Side-chain swaps in a nanobody against a MobA-like protein

The target is a bacterial MobA-like NTP transferase domain-containing protein.

Target sequence: MTLAGIVLAAGRSARMGSPKALLDFRGLPFAVRILEALEALEVKTRVVVLGPDAPRILPAIAGHDCIIVENPEPETGPIASLRGALRALQPLQPGAALVWPVDLPHVRVTTVERVLEAHRRTGGKAVVPMFGERRGHPVIWGSALFSELLESPEATRAGARSVLHKHEKELVTVAVDDPAVIDEVNTPEDYERLVREWNRDIY

Starting nanobody, numbered sequentially rather than by an antibody scheme: QLQLVESGGGLVQAGGSLRLSCTASGSSKAMGWFRQGPGKEREFVASIDVADGNTYYVDSVKGRFTISRDNAKNTLYLQMNSLKSEDTAVYYCAAFTPEGVEYIAHWGKGTRVTVSS

Computed backbone of the complex, before any changes:
Amino acid sequence: MTLAGIVLAAGRSARMGSPKALLDFRGLPFAVRILEALEALEVKTRVVVLGPDAPRILPAIAGHDCIIVENPEPETGPIASLRGALRALQPLQPGAALVWPVDLPHVRVTTVERVLEAHRRTGGKAVVPMFGERRGHPVIWGSALFSELLESPEATRAGARSVLHKHEKELVTVAVDDPAVIDEVNTPEDYERLVREWNRDIY
Amino acid sequence: QLQLVESGGGLVQAGGSLRLSCTASGSSKAMGWFRQGPGKEREFVASIDVADGNTYYVDSVKGRFTISRDNAKNTLYLQMNSLKSEDTAVYYCAAFTPEGVEYIAHWGKGTRVTVSS
Repeated sequence: MTLAGIVLAAGRSARMGSPKALLDFRGLPFAVRILEALEALEVKTRVVVLGPDAPRILPAIAGHDCIIVENPEPETGPIASLRGALRALQPLQPGAALVWPVDLPHVRVTTVERVLEAHRRTGGKAVVPMFGERRGHPVIWGSALFSELLESPEATRAGARSVLHKHEKELVTVAVDDPAVIDEVNTPEDYERLVREWNRDIY
Repeated sequence: QLQLVESGGGLVQAGGSLRLSCTASGSSKAMGWFRQGPGKEREFVASIDVADGNTYYVDSVKGRFTISRDNAKNTLYLQMNSLKSEDTAVYYCAAFTPEGVEYIAHWGKGTRVTVSS
């Protein structure tokens, strides 16, 4: 019953002039758009993982009820951020966690709803959206995998994807017609395409 | 128990100016202003990083509002110029302090701003 949302926003975006979490998309910061989507989906337990830019980002998201966790060394990869969030969630013992990277602010609420529904229907250990043959985000991790995510030496070296590979036969995939699930915004050029493409889709 | 006390709200005509103040009882890593308009949820307005002074503004107030801080007085300000009716709200000060690897938000009680046309 209890599913927690984890927003991964620890990455440093020095080349973009501001943290990705604060980049504007259609009038809201990326992090705020994701938090609003989680609220609309009634994901009530929310964790945001921030990096060295936390003081700049904290006030922008503070109006949203969430646990804010710092990862001061984001260069070691997103697994450290995920582990920090899972440790913060331990007292609450959630049955699953939906992990949403901040660089995918434009994933549709209806897409995430389909991922959540697949988890409810199957009870799967992991639920992954697919666009074509590509695995995307956000991903749901069932609590049965939390200790492996937290402790696996393979996950330390190769990230959370290594845990997905070890459990591939138990993986639930959800075919979606939303390219945003694989469309990471990492560079200024990516951001320009994001703004341009969404403006063309407003009708 | 960090205490935040806002002041400076009031009634002002559209196009006018107001300056809000927020005095904090202790130190923090970040401070910001928020507002809640009639029938709306609380929304972010502006923030300042206490250590380096970097600021951030929501697009709707950029160029009209200025956040600043007086370190000696431990006081946060919001200078609001070219006010519009949609700026009518209760304005809240917030401060953020670390607790281990987590951050705790502290909120003031708010100060009301009414912009008449």

However plausible they seem, the structures and binding effects described here are computed predictions, not measurements.

What does the swap Tyr56Met do to the starting nanobody, the first template?

Result: Predicted affinity is lower. Binder Tyr56 rests against target Leu22, whereas the methionine design cannot be placed reliably on the target. The flat ring may offer a better packing surface, and the template keeps it.

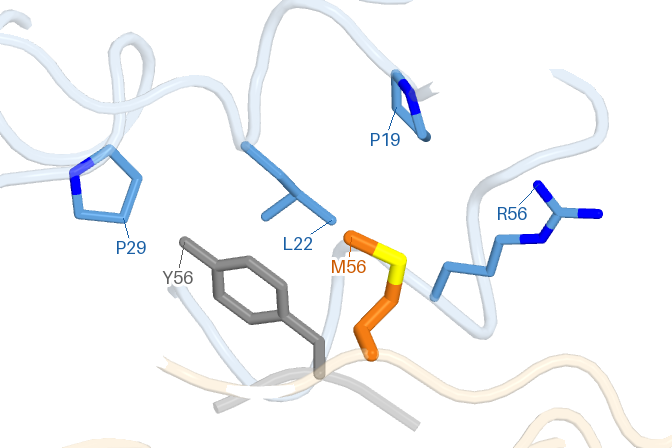
Tyr56Met, with the old side chain in gray, the new one in orange, and target Pro19, Leu22, Pro29 and Arg56 in blue. In every panel, a dashed line is a polar contact in that particular model; the text counts only contacts that most of the models share.

How does a design with Asp49Trp and Phe96Val compare with the template?

Result: It has lower predicted affinity. In the template, binder Asp49 touches target Pro55, and binder Phe96 covers the target's helical residues Leu58, Pro59 and Ala62. No dependable complex emerges after the swaps, and either added bulk at 49 or lost bulk at 96 could be responsible.

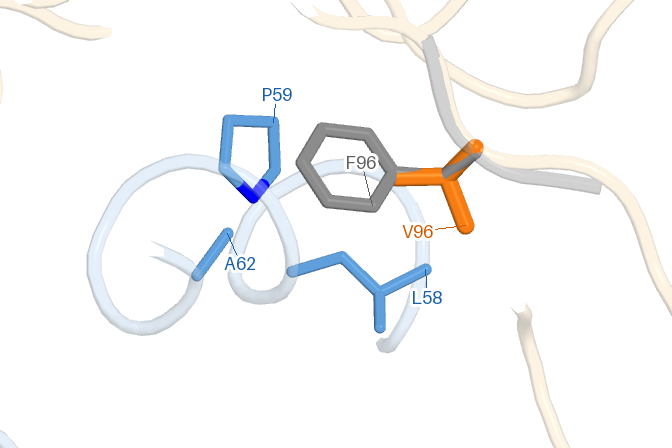
Phe96Val, overlaid on the template's pose, with target Leu58, Pro59 and Ala62.

What happens with Val101Lys and Tyr103Arg together?

Result: The pair lowers predicted affinity. Binder Val101 and Tyr103 make backbone hydrogen bonds to Glu70 and Ile68, respectively, on a target strand. The tyrosine also packs against target Ala54, Leu58, Ile68 and Glu70 and hydrogen-bonds to that glutamate. Positive charges might seem suited to Glu70, but this design has no clear binding position, perhaps because the ring's packing is lost.

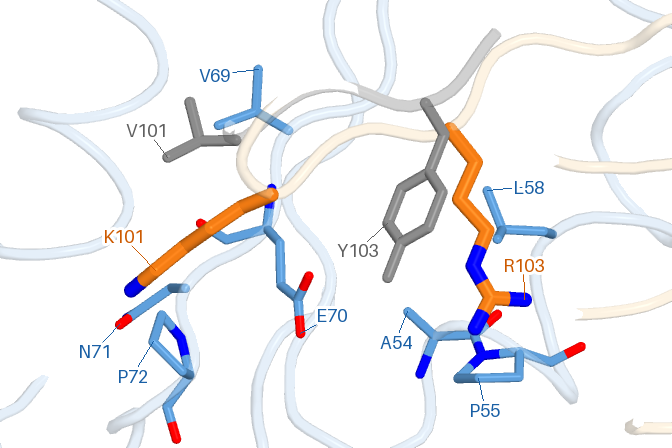
Val101Lys and Tyr103Arg on the template's pose, near target Ala54, Leu58, Val69 and Glu70.

What is the effect of Ala30Lys?

Result: Predicted affinity is lower than the template's. Binder Ala30 sits against target Pro55 and Pro59. A long, charged side chain probably fits poorly beside these nonpolar rings, although the lysine design's placement is too uncertain to show it.

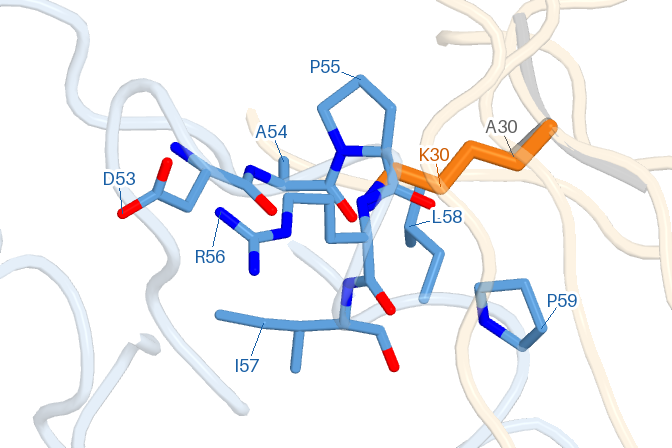
Ala30Lys, superimposed on the template's pose, beside target residues Asp53 through Pro59.

How do Asp49Lys and Tyr103Arg fare as a pair?

Result: They give lower predicted affinity. One swap reverses the binder's charge next to target Pro55, and the other removes the ring that spans the target's helix and strand. With no trustworthy model of the new contacts, and neither swap tested alone, their effects cannot be separated.

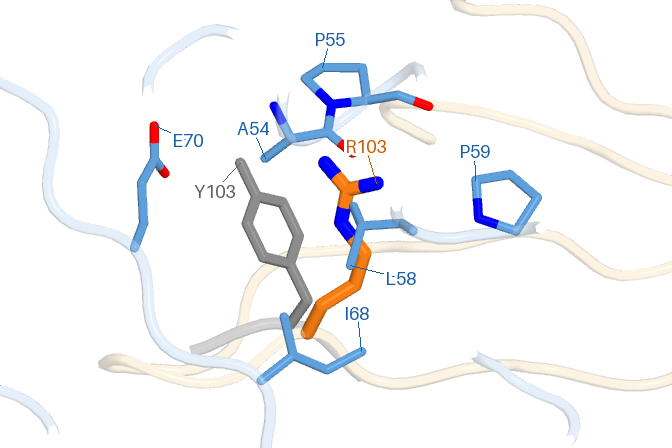
Tyr103Arg on the template's pose, with target Ala54, Leu58, Ile68 and Glu70.

What does Ser47Tyr change?

Result: Predicted affinity comes out lower. The binder's small Ser47 lies against target Pro59, while the tyrosine design finds no convincing position. A likely reading is that a large ring lacks room where serine already reaches the helix.

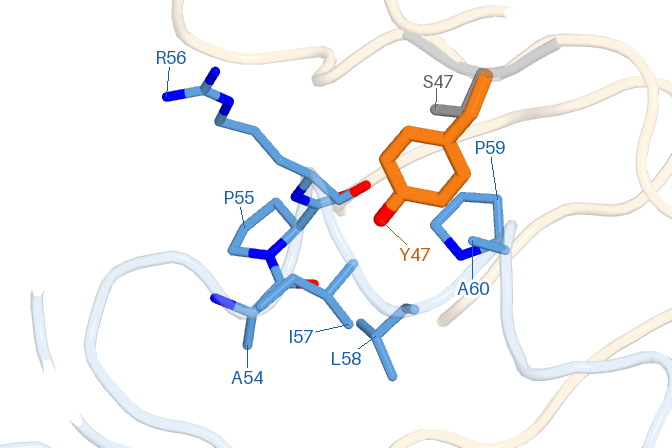
Ser47Tyr, overlaid on the template's pose, along target residues Ala54 through Ala60.

What does Phe96Val do on its own?

Result: This swap is enough to lower predicted affinity. Valine is also hydrophobic, but probably too short to cover target Leu58, Pro59 and Ala62 as the binder's phenylalanine does, and its own contacts remain uncertain. The earlier loss with Asp49Trp and Phe96Val therefore says little about tryptophan.

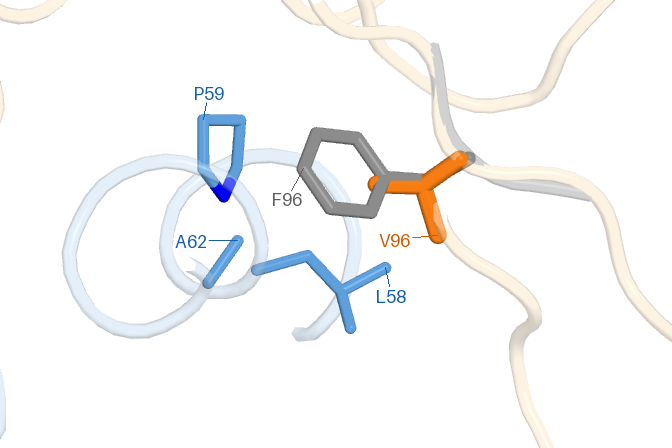
Phe96Val, placed on the template's pose, facing target Leu58, Pro59 and Ala62.

How does the template respond to Lys29Asp and Tyr103Trp?

Result: Predicted affinity is lower. Binder Lys29 only grazes target Pro55, whereas binder Tyr103 is closely engaged with both helix and strand. Tryptophan stays aromatic but is larger and lacks the hydroxyl. The new complex is too uncertain to tell whether this or the charge reversal at 29 matters more.

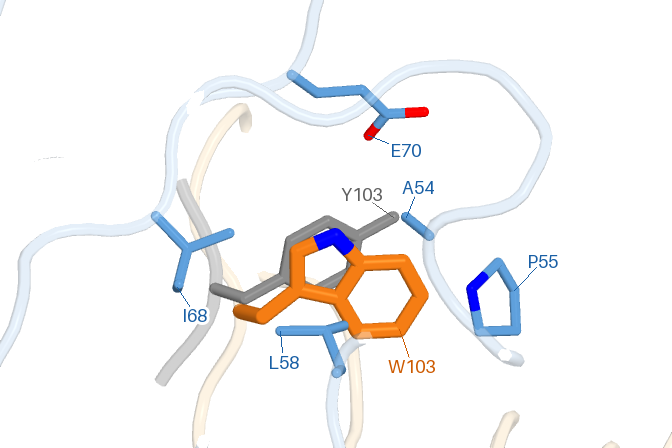
Tyr103Trp among target Ala54, Pro55, Leu58, Ile68 and Glu70.

What follows from Ala30Ile?

Result: The design has lower predicted affinity, so the starting nanobody remains the template. Isoleucine is nonpolar like target Pro55 and Pro59, which the alanine touches, yet it yields no reliable docking. Since lysine also loses here, size is the likelier limit at binder position 30.

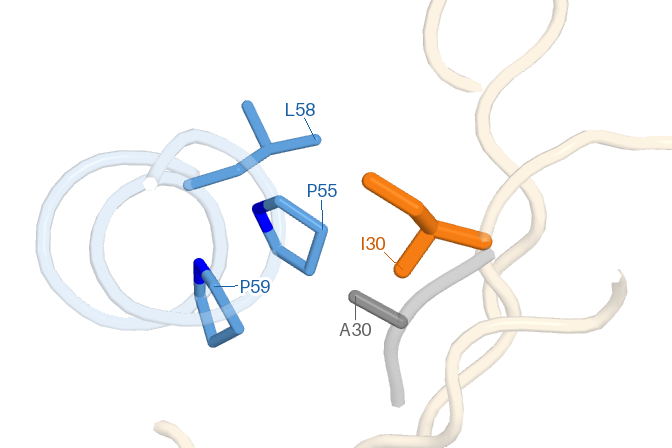
Ala30Ile beside target Pro55, Leu58 and Pro59.

What is the effect of Glu102Ile?

Result: Predicted affinity is much higher, and this design becomes the template. Binder residue 102 contacts Ile67 on the target strand both before and after the swap. The gain probably comes from a better chemical match, since a branched hydrocarbon replaces a carboxylate that is costly to shield from water against a nonpolar partner.

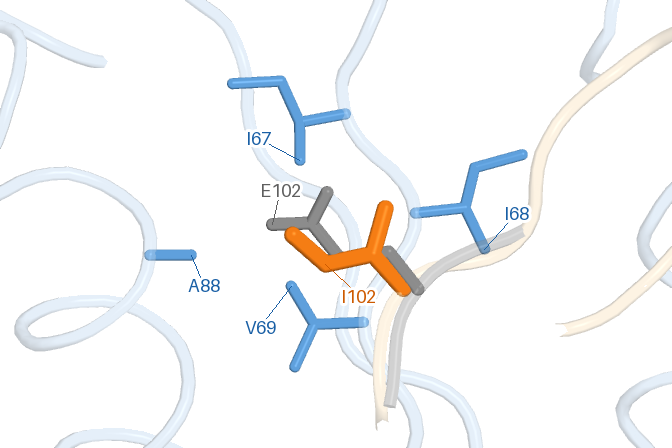
Glu102Ile with target Ile67, Ile68, Val69 and Ala88.

How do Asp49Glu and Tyr103Asn affect the template carrying Ile102?

Result: They make predicted affinity much lower and are not kept. Glutamate lengthens the binder's acidic side chain by target Pro55, while asparagine seems too small and polar to replace tyrosine against target Ala54, Leu58 and Ile68. No credible complex is available to check this. Every design lacking Tyr103 has lost ground, though always with another swap present.

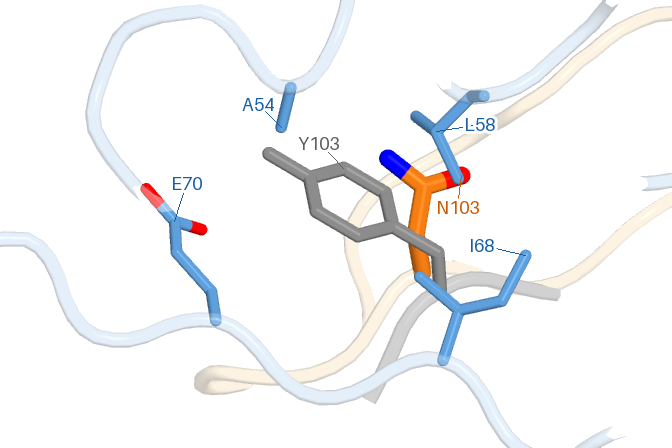
Tyr103Asn, overlaid on the template's pose, with target Ala54, Leu58, Ile68 and Glu70.

What happens when Asn54Ser accompanies Pro98Leu?

Result: The design has much higher predicted affinity, and both swaps join the template. Binder Asn54 hardly reaches target Arg56, but serine settles against it. Binder Pro98 has no consistent partner, whereas leucine lies against target Glu70. Elsewhere, binder Tyr56 loses a contact with target Ala60, and binder Tyr103 loses its hydrogen bond to Glu70. The new packing, or a backbone freed from proline's constraint, may outweigh these losses, but neither swap can be credited alone.

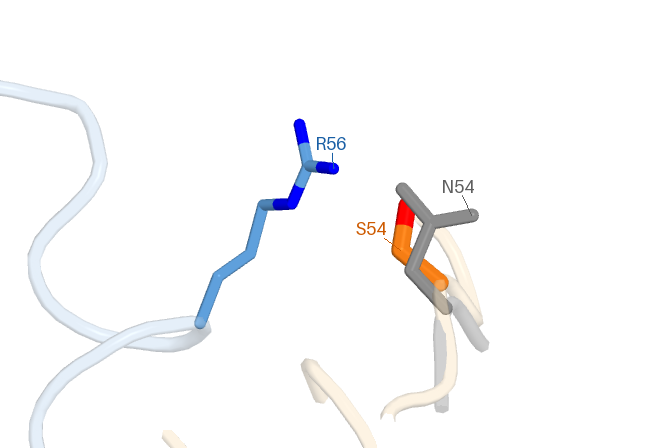
Asn54Ser next to target Arg56.

Where do Tyr56Arg and Leu98His leave the design?

Result: Predicted affinity is essentially unchanged, and the template stays. Binder Arg56 keeps the tyrosine's contact with target Leu22, so a ring is not strictly needed there. Binder His98 trades leucine's packing for a hydrogen bond to target Glu70. Meanwhile, binder Phe44, Ser54 and Ile102 lose touch with target Ala60, Arg56 and Ile67, respectively. Gains and losses may roughly cancel.

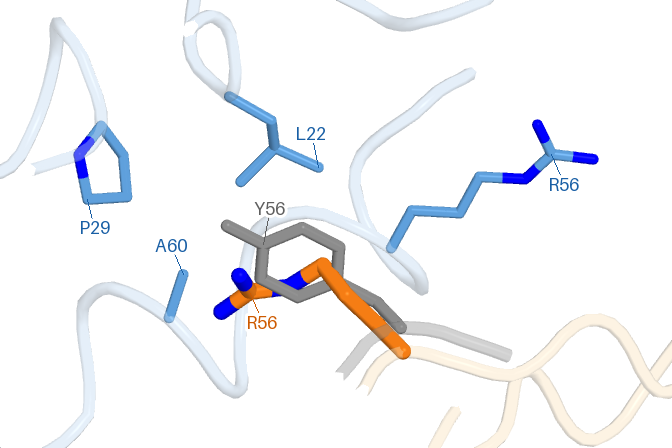
Tyr56Arg with target Leu22, Pro29, Arg56 and Ala60.

How does a design with Asp49Val and Ser54Gln fare?

Result: Its predicted affinity is higher, making it the new template. Binder Val49 retains aspartate's contact with target Pro55 and also reaches target Arg56, while binder Gln54 gives up serine's contact with that arginine. Binder Tyr56 shifts from target Leu22 to target Arg56, and binder Phe44 leaves target Ala60. A compact nonpolar valine plausibly suits the proline ring and the arginine's hydrocarbon stem, although no design isolates it.

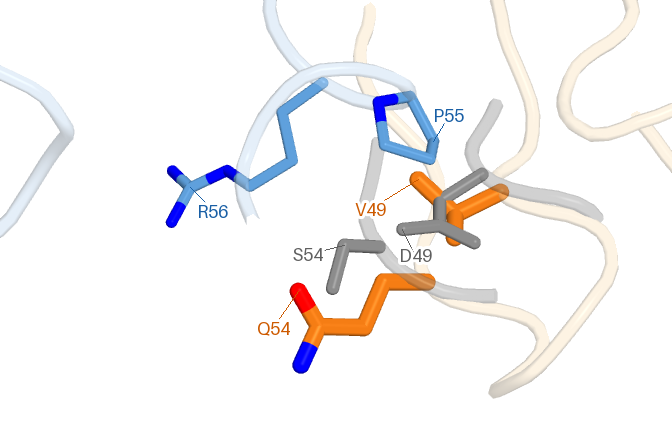
Asp49Val and Ser54Gln with target Pro55 and Arg56.

What do Leu98Phe and Gly100Glu do together?

Result: Predicted affinity is much lower, and neither swap is kept. Binder Phe98 still lies against target Glu70. Binder Gly100 just brushes that residue, and its glutamate replacement has no lasting contact. Binder Tyr103 regains its hydrogen bond to Glu70, but binder Ile102 loses the contact it has with target Val69 in the template. Repulsion between the glutamates, lost glycine flexibility or the larger ring could each disturb the loop, and the contacts do not settle which.

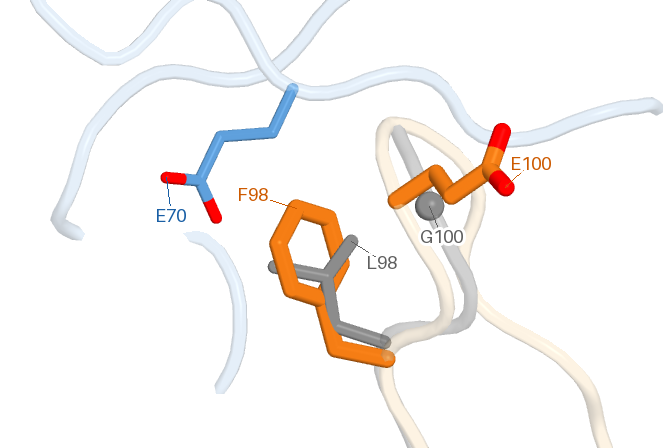
Leu98Phe and Gly100Glu with target Glu70.

The best design overall carries Asp49Val, Asn54Gln, Pro98Leu and Glu102Ile, and its predicted affinity is much higher than the starting nanobody's.

Its sequence: QLQLVESGGGLVQAGGSLRLSCTASGSSKAMGWFRQGPGKEREFVASIVVADGQTYYVDSVKGRFTISRDNAKNTLYLQMNSLKSEDTAVYYCAAFTLEGVIYIAHWGKGTRVTVSS

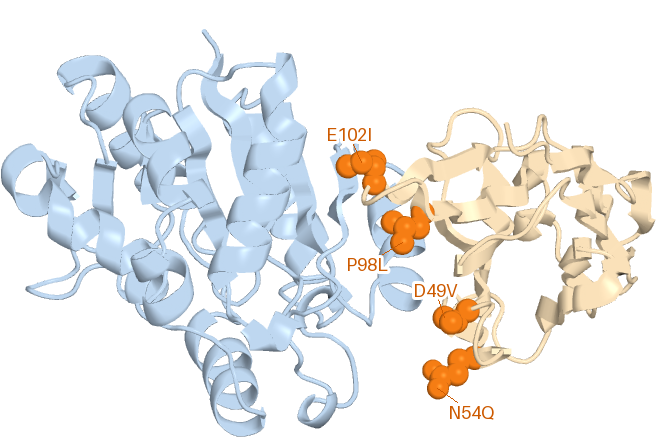
The whole final complex, with the target in pale blue, the binder in pale orange and the side chains that differ from the start as orange spheres.

Against this target, the predictions favor a binder that covers the helical surface from Ala54 to Ala62 with mostly nonpolar side chains and pairs its backbone with the strand from Ile67 to Glu70. In the confidently modelled final complex, binder Phe34, Phe44, Phe96 and Trp107 together cover target Leu58, Pro59 and Ala62. Small residues appear to suit binder positions 30 and 47, which face the target's prolines. Binder Lys29 and Val49 meet target Pro55, and binder Val49 and Tyr56 lie against target Arg56, the tyrosine adding a hydrogen bond.

Along the strand, the predictions favor keeping the backbone hydrogen bonds of binder Val101 and Tyr103, with the tyrosine ring bridging to the helix. Hydrophobic isoleucine at binder position 102 is the best-supported gain, while Leu98 and Val49 are favored only as members of pairs. The predictions argue against bulk at 30 or 47, a smaller side chain at 96, methionine at 56 and glutamate at 102. With less certainty, they also disfavor replacing Tyr103, and they disfavor phenylalanine at 98 combined with glutamate at 100 without showing which of the two is at fault.